# Shaping a minibinder against an addiction module toxin

The target is an addiction module toxin from the Patescibacteria group, and the sequence used here may cover just one domain of it.

Target sequence: MYSIIRTKAFERSYKRLKQSGMKEQVIDSLKNVIDTLASGKTLASNHRDHKLTGYFSEYRECHVRPNLLLVYQIDHGNLILILVDIGSHPYLFG

The starting binder is an 84-residue minibinder: QDLNFTSGFNPLDFLNEQRGKKDKYEARAIWRDKKSNTYIVLFEDKKGREVEVKIKPSVLKKLLNEDKKAAKEILKEARKKFKQ

The predicted pose of the binder on its target:
């Protein structure tokens, strides 16, 4: 089981999404994605999990929903999952 | 309602709790540098100045176990860098 670490950016972005009315179904999808990653398991293909390029090349992203992305890092050797940020593509990369 | 990823232990919060009154900065982020096999903790002061402290994975694991000595050593390094 991986240790989960949240950045302050992730915490702020998640709080903002919750305050804007994030539905329970979306929260459950996010929990399932994070639990899957924290178990060391591969995400299903519909989450389109992949490495970012360029400046963000040490990061991965996956789709919790088509327009909601989770940005993360994972260290399988040390069993550490870092939740870097969350949001829509324009919010994160815009 | 209580999700592990929103309410559980956070080593960044633990670092901030171990600050002394002279430590006018906050741990805000951490990321892994695969090339050097280190983790980088980002601290920011009230003026927006940022410093980075590199720690080994073993030190991060000590933070995850709430090791106050490891936290204070990281904070000491951050304090030193802010004085440069």
């Amino acid at each position: 089981m991986y240790s989960i670490i949240r950045t302050k950016a992730f915490e702020r972005s998640y709080k903002r999404l919750k305050q804007s009315g994030m539905k329970e179904q979306v929260i459950d999808s996010l929990k399932n994605v994070i639990d899957t990653l924290a178990s060391g398991k591969t995400l299903a293909s519909n989450h389109r999990d992949h490495k970012l390029t360029g400046y963000f090349s040490e990061y991965r992203e996956c789709h919790v929903r088509p327009n909601l992305l989770l940005v993360y890092q994972i260290d399988h050797g040390n069993l550490i999952l870092i939740l870097v940020d969350i949001g829509s593509h324009p919010y994160l990369f815009g | 309602q209580d999700l592990n990823f929103t309410s559980g232990f956070n080593p960044l919060d633990f670092l901030n709790e171990q600050r002394g009154k002279k430590d006018k900065y906050e741990a805000r982020a951490i990321w892994r540098d695969k090339k050097s096999n280190t983790y980088i903790v980002l601290f920011e002061d009230k003026k927006g100045r940022e410093v980075e402290v590199k720690i080994k994975p073993s030190v991060l694991k000590k933070l995850l176990n709430e090791d106050k000595k490891a936290a204070k050593e990281i904070l000491k390094e951050a304090r030193k860098k802010f004085k440069q």

The site spans both strands and helices of the target. Its strands offer hydrophobic I5, I80 and I82, acidic D75 and the backbone of R6. Its helices supply a largely nonpolar patch around F10, Y14, L30 and I34, along with charged K8, E11 and R12.

All structures here are modelled, and each verdict on binding comes from a predicted interface score, not a measurement. Each mutant is made from and compared with the parent, meaning the best design so far. Below, residues belong to the binder unless marked as the target's.

## 1. A29->S

The predicted effect of A29->S is positive. Alanine, in the binder's first strand, only grazes target T7, whereas serine packs against it, and L12 gives up its own contact with that threonine. A small hydroxyl-bearing side chain plausibly suits a partly polar neighbour, although no hydrogen bond appears. This mutant becomes the parent.

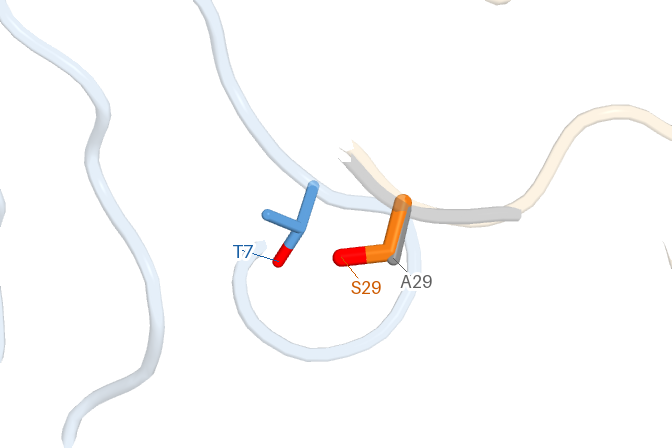
A29->S beside target T7, with the old side chain in gray, the new one in orange and the target in blue. These views use one predicted model apiece and draw its polar contacts as dashes; the description keeps to bonds found in a majority of the models.

## 2. E26->D + K61->T

With E26->D + K61->T, predicted binding is essentially unchanged. Shortening residue 26 in the first strand removes only a glancing contact with target K8. In the second helix, K61 packs against target N78 and hydrogen-bonds to its backbone, and threonine does neither. L12 meanwhile regains target T7. The lysine's contacts seem dispensable, and the parent stays.

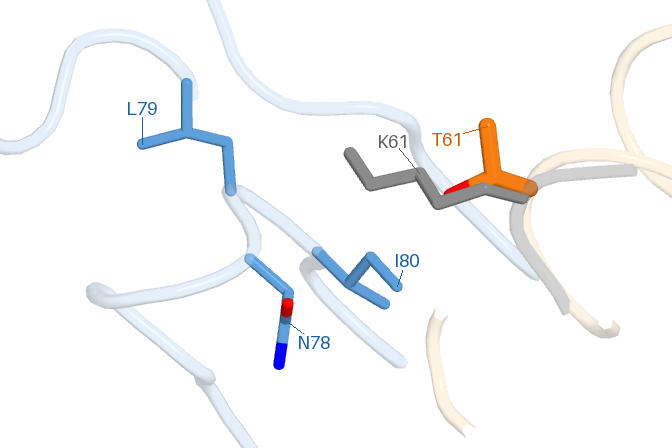
K61->T with target N78, L79 and I80.

## 3. K34->E + L60->I

K34->E + L60->I is about level with the parent by the score. In its loop, E34 gains a salt bridge to target K51 and a backbone hydrogen bond to target E58, but also sits near that residue's negative charge. In the second helix, I60 keeps target I80, while both it and L64 lose target I5. Gains and losses may cancel, and neither swap is kept.

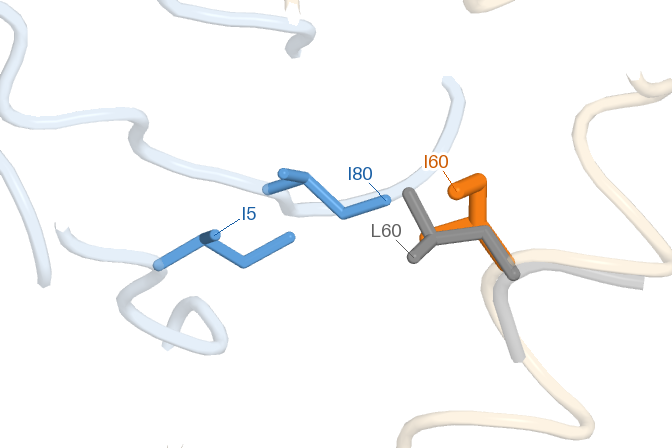
L60->I with target I5 and I80.

## 4. N10->D

N10->D is predicted to weaken binding greatly. This loop asparagine packs against target R6 and hydrogen-bonds to its backbone and to target E11. Aspartate has nearly the same shape, but its charged side chain cannot donate a hydrogen bond. It loses those contacts and puts a negative charge beside target E11.

Nearby, L3 loses target I27, F5 its backbone bond to target R6, and T6 its packing on target Y14. New salt bridges from D10 to target K8 and from D2 to target K18 evidently do not compensate, so the swap is dropped.

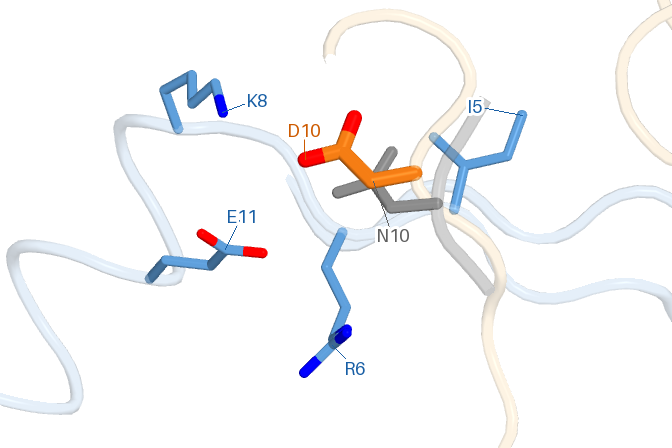
N10->D among target I5, R6, K8 and E11.

## 5. W31->R + K61->Q

The W31->R + K61->Q mutant is more likely to bind, by the model. In the first strand, arginine only skims target Y59, Q73 and I82, as tryptophan does. Q61 keeps the hydrogen bond to the backbone of target N78 but loses the packing there, and I30 newly rests against target I82. These contacts do not clearly explain the gain, and neither swap can be credited alone. Both pass into the new parent.

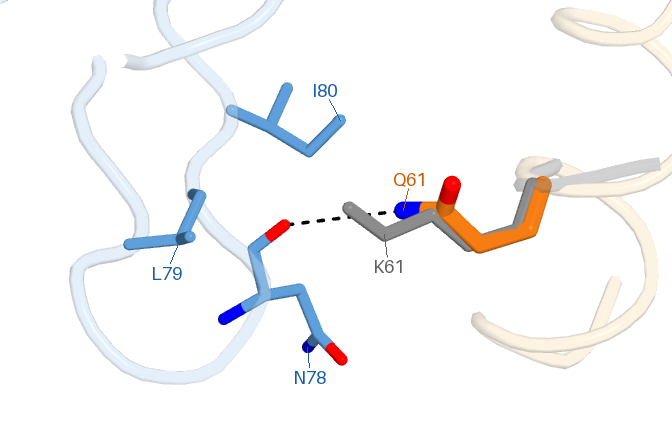
K61->Q with target N78, L79 and I80.

## 6. T6->A + K34->Y

The predicted effect of T6->A + K34->Y is neutral. Alanine at loop position 6 still packs against target Y14, so that contact does not appear to need threonine's hydroxyl. Y34 lies against target E58, which lysine hardly reaches, and hydrogen-bonds to the backbone of target I74. N10 also picks up packing on target R6. Extra contacts need not make a better design, and the parent is retained.

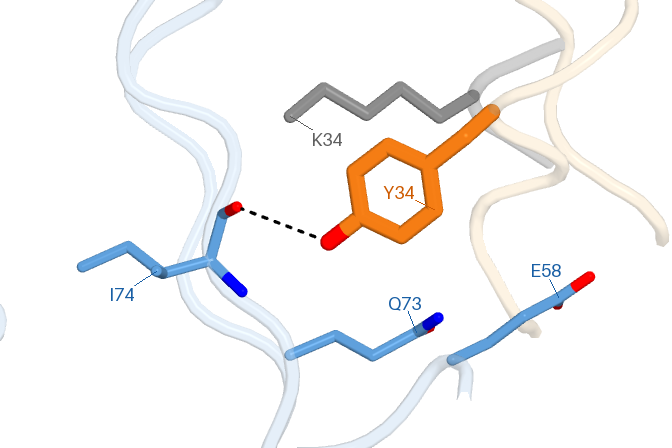
K34->Y with target E58, Q73 and I74.

## 7. N10->D + R32->E

N10->D + R32->E is far inferior by the score. D10 again loses asparagine's hydrogen bonds and sits near target E11, this time forming a salt bridge with target R6. In the first strand, E32 keeps its backbone bond to target Q73, but a salt bridge to target D75 becomes a pairing of like charges. Contacts made by G8, P57 and L64 also drop away.

Since N10->D alone is very damaging on the earlier parent, the share due to R32->E is unclear. Both are discarded.

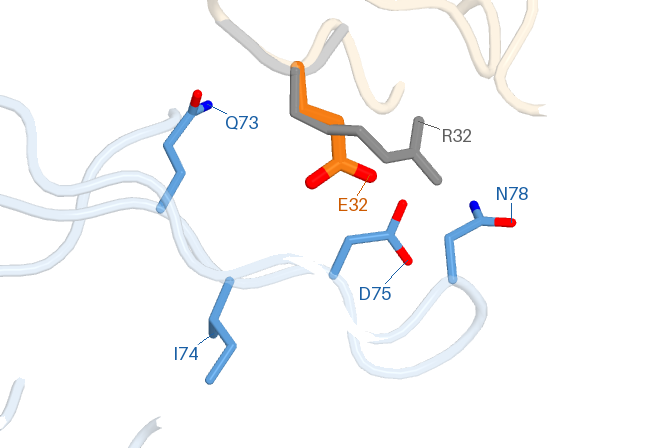
R32->E with target Q73, I74, D75 and N78.

## 8. K24->E + R28->E

K24->E + R28->E leaves predicted binding about where it is. Loop residue 24 has no lasting contact with the target in either form. In the first strand, E28 preserves the backbone-to-backbone hydrogen bond with target K8, adds packing there, and turns a like-charge approach to target R12 into a salt bridge. That looks favorable, but a surface ion pair may gain little over contact with water. The parent stands.

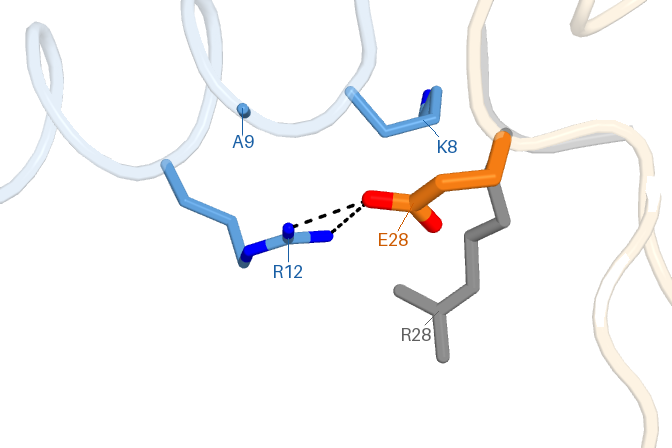
R28->E with target K8, A9 and R12.

## 9. L12->D + R32->E

Predicted binding is reduced by L12->D + R32->E. In the first helix, D12 packs against target K8, where leucine only brushes target residues 6 to 8. E32 again faces target D75 with a like charge in place of a salt bridge.

The N-terminal loop also changes its hold. F9 gains backbone bonds with target I4 and R6, while F5 and N10 lose their hydrogen bonds to target R6 and T6 leaves target Y14. Either the repulsion or this rearrangement could be responsible, and neither swap goes forward.

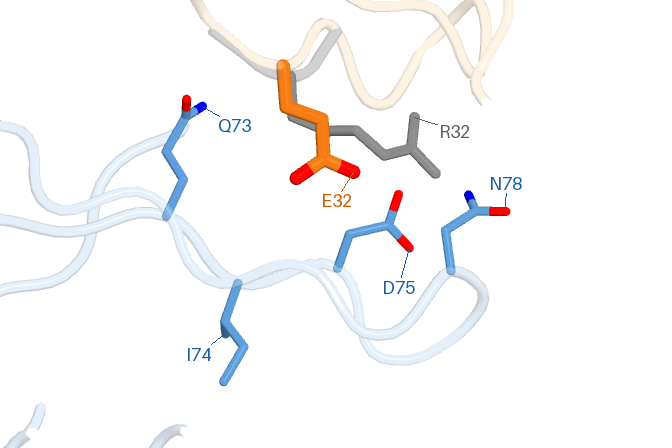
R32->E beside target Q73, I74, D75 and N78.

## 10. F5->L + L64->V

By the model, F5->L + L64->V is about as likely to bind as the parent. From the N-terminal loop, F5 reaches target F10, Y14, L30, K31, I34 and L83. Leucine retains only target Y14, L30 and I34, plus the backbone bond to target R6. In the second helix, V64 holds target S3 but loses target I5, which L12 and I30 now touch. Those neighbours may make up for the smaller side chains. The parent is kept.

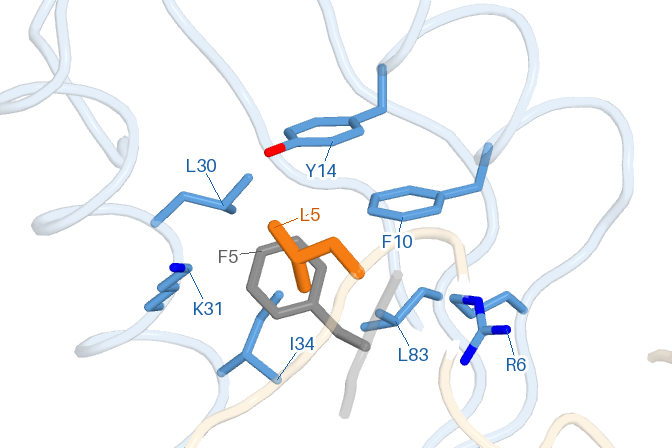
F5->L among target R6, F10, Y14, L30, K31, I34 and L83.

## 11. R32->Y

R32->Y has no appreciable predicted effect. Tyrosine keeps the backbone bond to target Q73 and the packing against target D75, giving up only the salt bridge. A positive charge therefore seems optional here. Removing an attraction differs from adding a repulsion, however, so glutamate remains suspect. R32 stays in the parent.

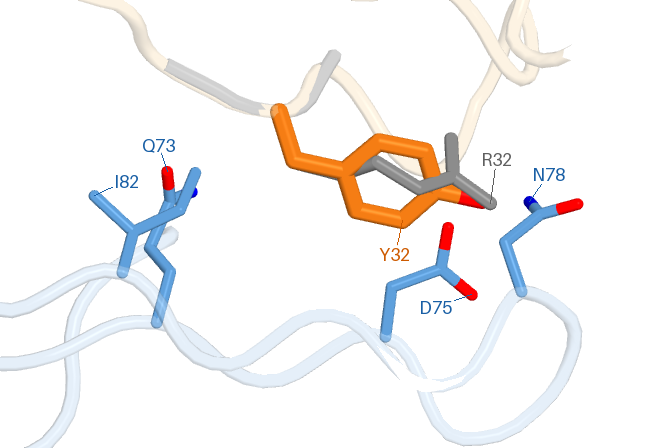
R32->Y with target Q73, D75, N78 and I82.

## 12. L60->I

On its own, L60->I roughly ties with the parent by the score. Both isomers pack against target I5 and I80. Around them, I30 moves from target I82 to target I5, P57 loses target N78, and N10 and L12 gain packing. This hydrophobic patch appears to accept either branching pattern, and the swap is not adopted.

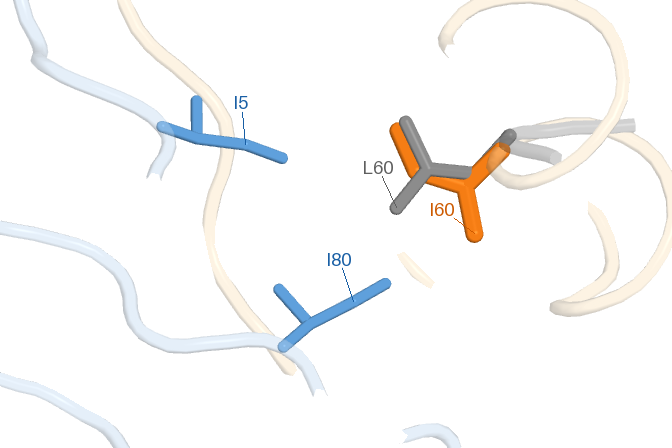
L60->I beside target I5 and I80.

## 13. G8->D

Predicted binding is effectively unchanged with G8->D. This loop residue hydrogen-bonds to target R6 through its backbone, which aspartate can do as well as glycine. The new carboxylate forms no salt bridge with that arginine, and the parent remains as it is.

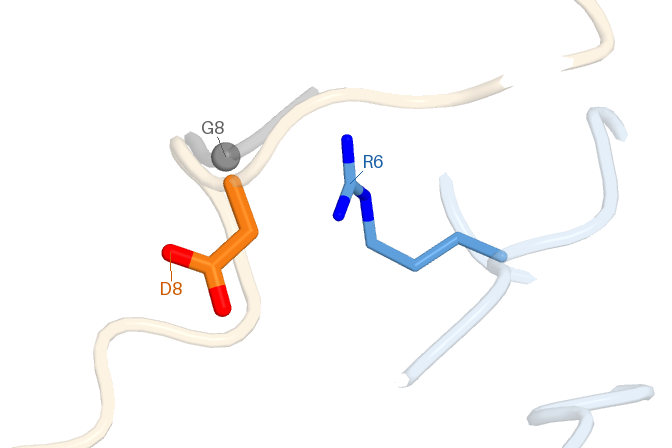
G8->D with target R6.

## 14. F5->Y

F5->Y is predicted neither to strengthen nor to weaken binding noticeably. Tyrosine keeps the backbone bond to target R6, but of phenylalanine's broad packing only target I34 remains. The added hydroxyl may fit the nonpolar patch poorly, yet the contacts do not explain why losing so much packing costs so little. F5 is retained.

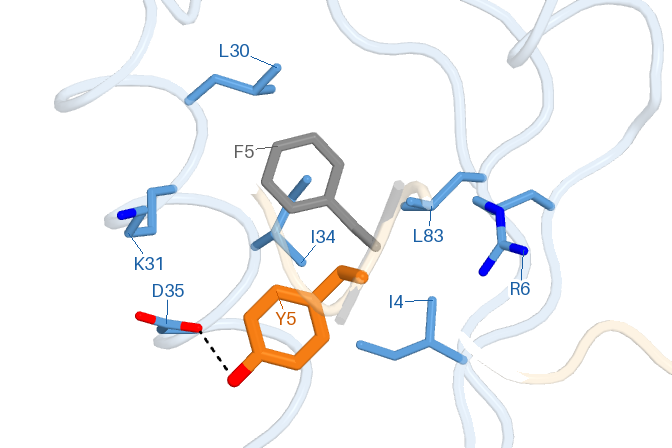
F5->Y among target I4, R6, L30, K31, I34, D35 and L83.

## 15. D13->Y + S29->N

The predicted effect of D13->Y + S29->N is strongly negative. In the first helix, D13 forms a salt bridge with target K8 despite lying near target E11. Tyrosine trades that bridge for packing on both residues and a hydrogen bond to target E11. N29 still packs against target T7. Elsewhere, E26 pairs with target K8, L3 gains target Y14, and L64 loses target I5.

The lost D13 bridge or the extra bulk at either position could be to blame, but the contacts do not account for so large a drop. The mutant is set aside.

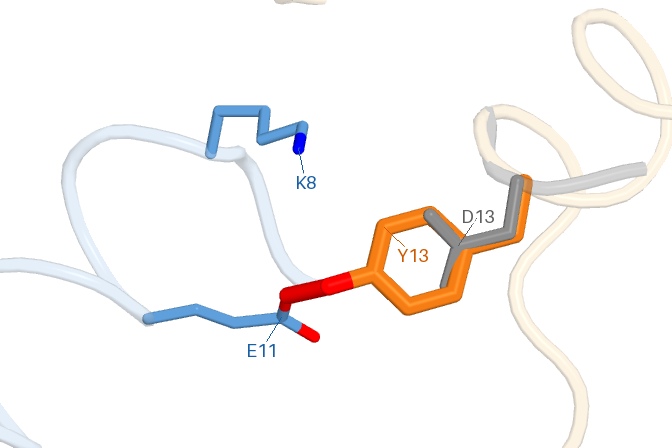
D13->Y with target K8 and E11.

## 16. T6->E + A27->R

T6->E + A27->R makes the design less likely to bind, by the model. E6 keeps its packing on target Y14 and adds a hydrogen bond to it and a salt bridge to target K18. In the first strand, A27 has only a faint contact with target K8, while arginine brings a positive charge close to target R12.

The next residues along also let go: R28 loses its backbone pairing with target K8, and S29 its packing on target T7. Disturbing this strand plausibly outweighs the gains in the loop, though neither swap is tested alone. The parent carries on.

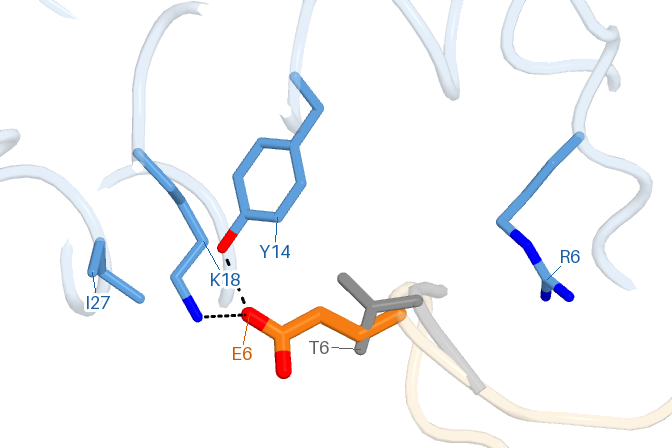
T6->E with target R6, Y14, K18 and I27.

## 17. G8->Q

G8->Q is comparable to the parent by the score. Like glycine and aspartate, glutamine makes the backbone bond to target R6 and adds nothing else. The position seems to tolerate a polar side chain without using it, and glycine stays.

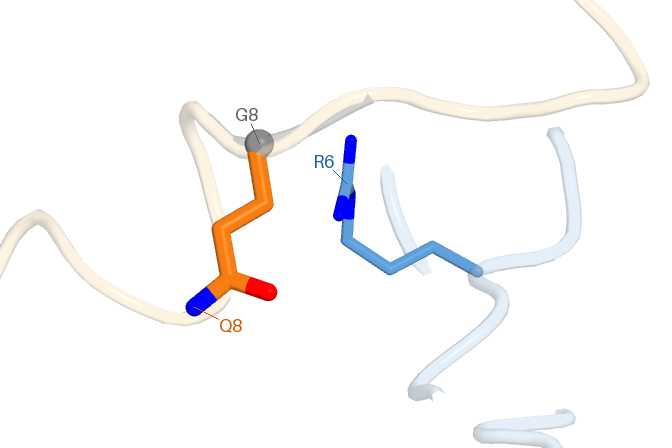
G8->Q with target R6.

## What this target wants from a binder

The best design is mutant 5, which carries A29->S + W31->R + K61->Q. Its predicted binding is greatly improved over the start, and its interface is modelled with confidence.

Final sequence: QDLNFTSGFNPLDFLNEQRGKKDKYEARSIRRDKKSNTYIVLFEDKKGREVEVKIKPSVLQKLLNEDKKAAKEILKEARKKFKQ

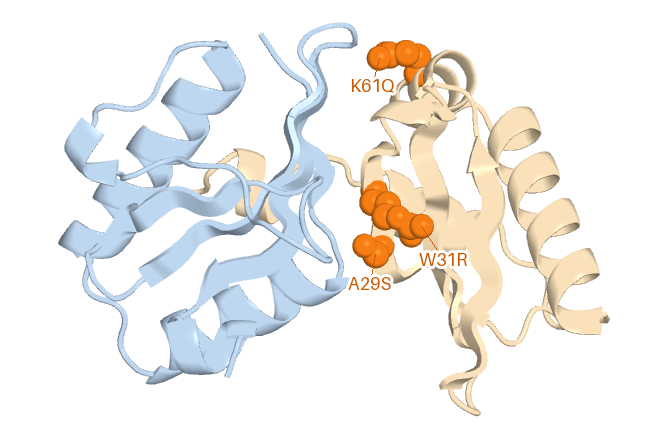
The final complex, with the target in pale blue, the binder in pale orange and the side chains that differ from the start as orange spheres.

The predictions favor a binder that follows target residues 6 to 8 closely, using backbone hydrogen bonds from F5, G8 and R28 and a small serine at 29 against target T7. The clearest side-chain preference is at position 10, where neutral asparagine bonds to both the backbone of target R6 and target E11. R31 and Q61 are favored as a pair, for reasons the contacts leave open.

Hydrophobic packing looks more forgiving. F5 covers the target's helical patch, and P11, I30, Y39, L60 and L64 cover target I5, I80 and I82 between them. The model accepts leucine or tyrosine at 5, isoleucine at 60 and valine at 64. Against target D75, position 32 can be arginine or tyrosine.

The predictions argue most firmly against aspartate at 10. On the less certain evidence of paired swaps, they also disfavor acids at 12 and 32, tyrosine at 13 together with asparagine at 29, and arginine at 27 together with glutamate at 6. No mutant that adds a salt bridge improves predicted binding, so the model favors preserving the hydrogen bonds and close fit along the target's backbone over adding charge pairs around them.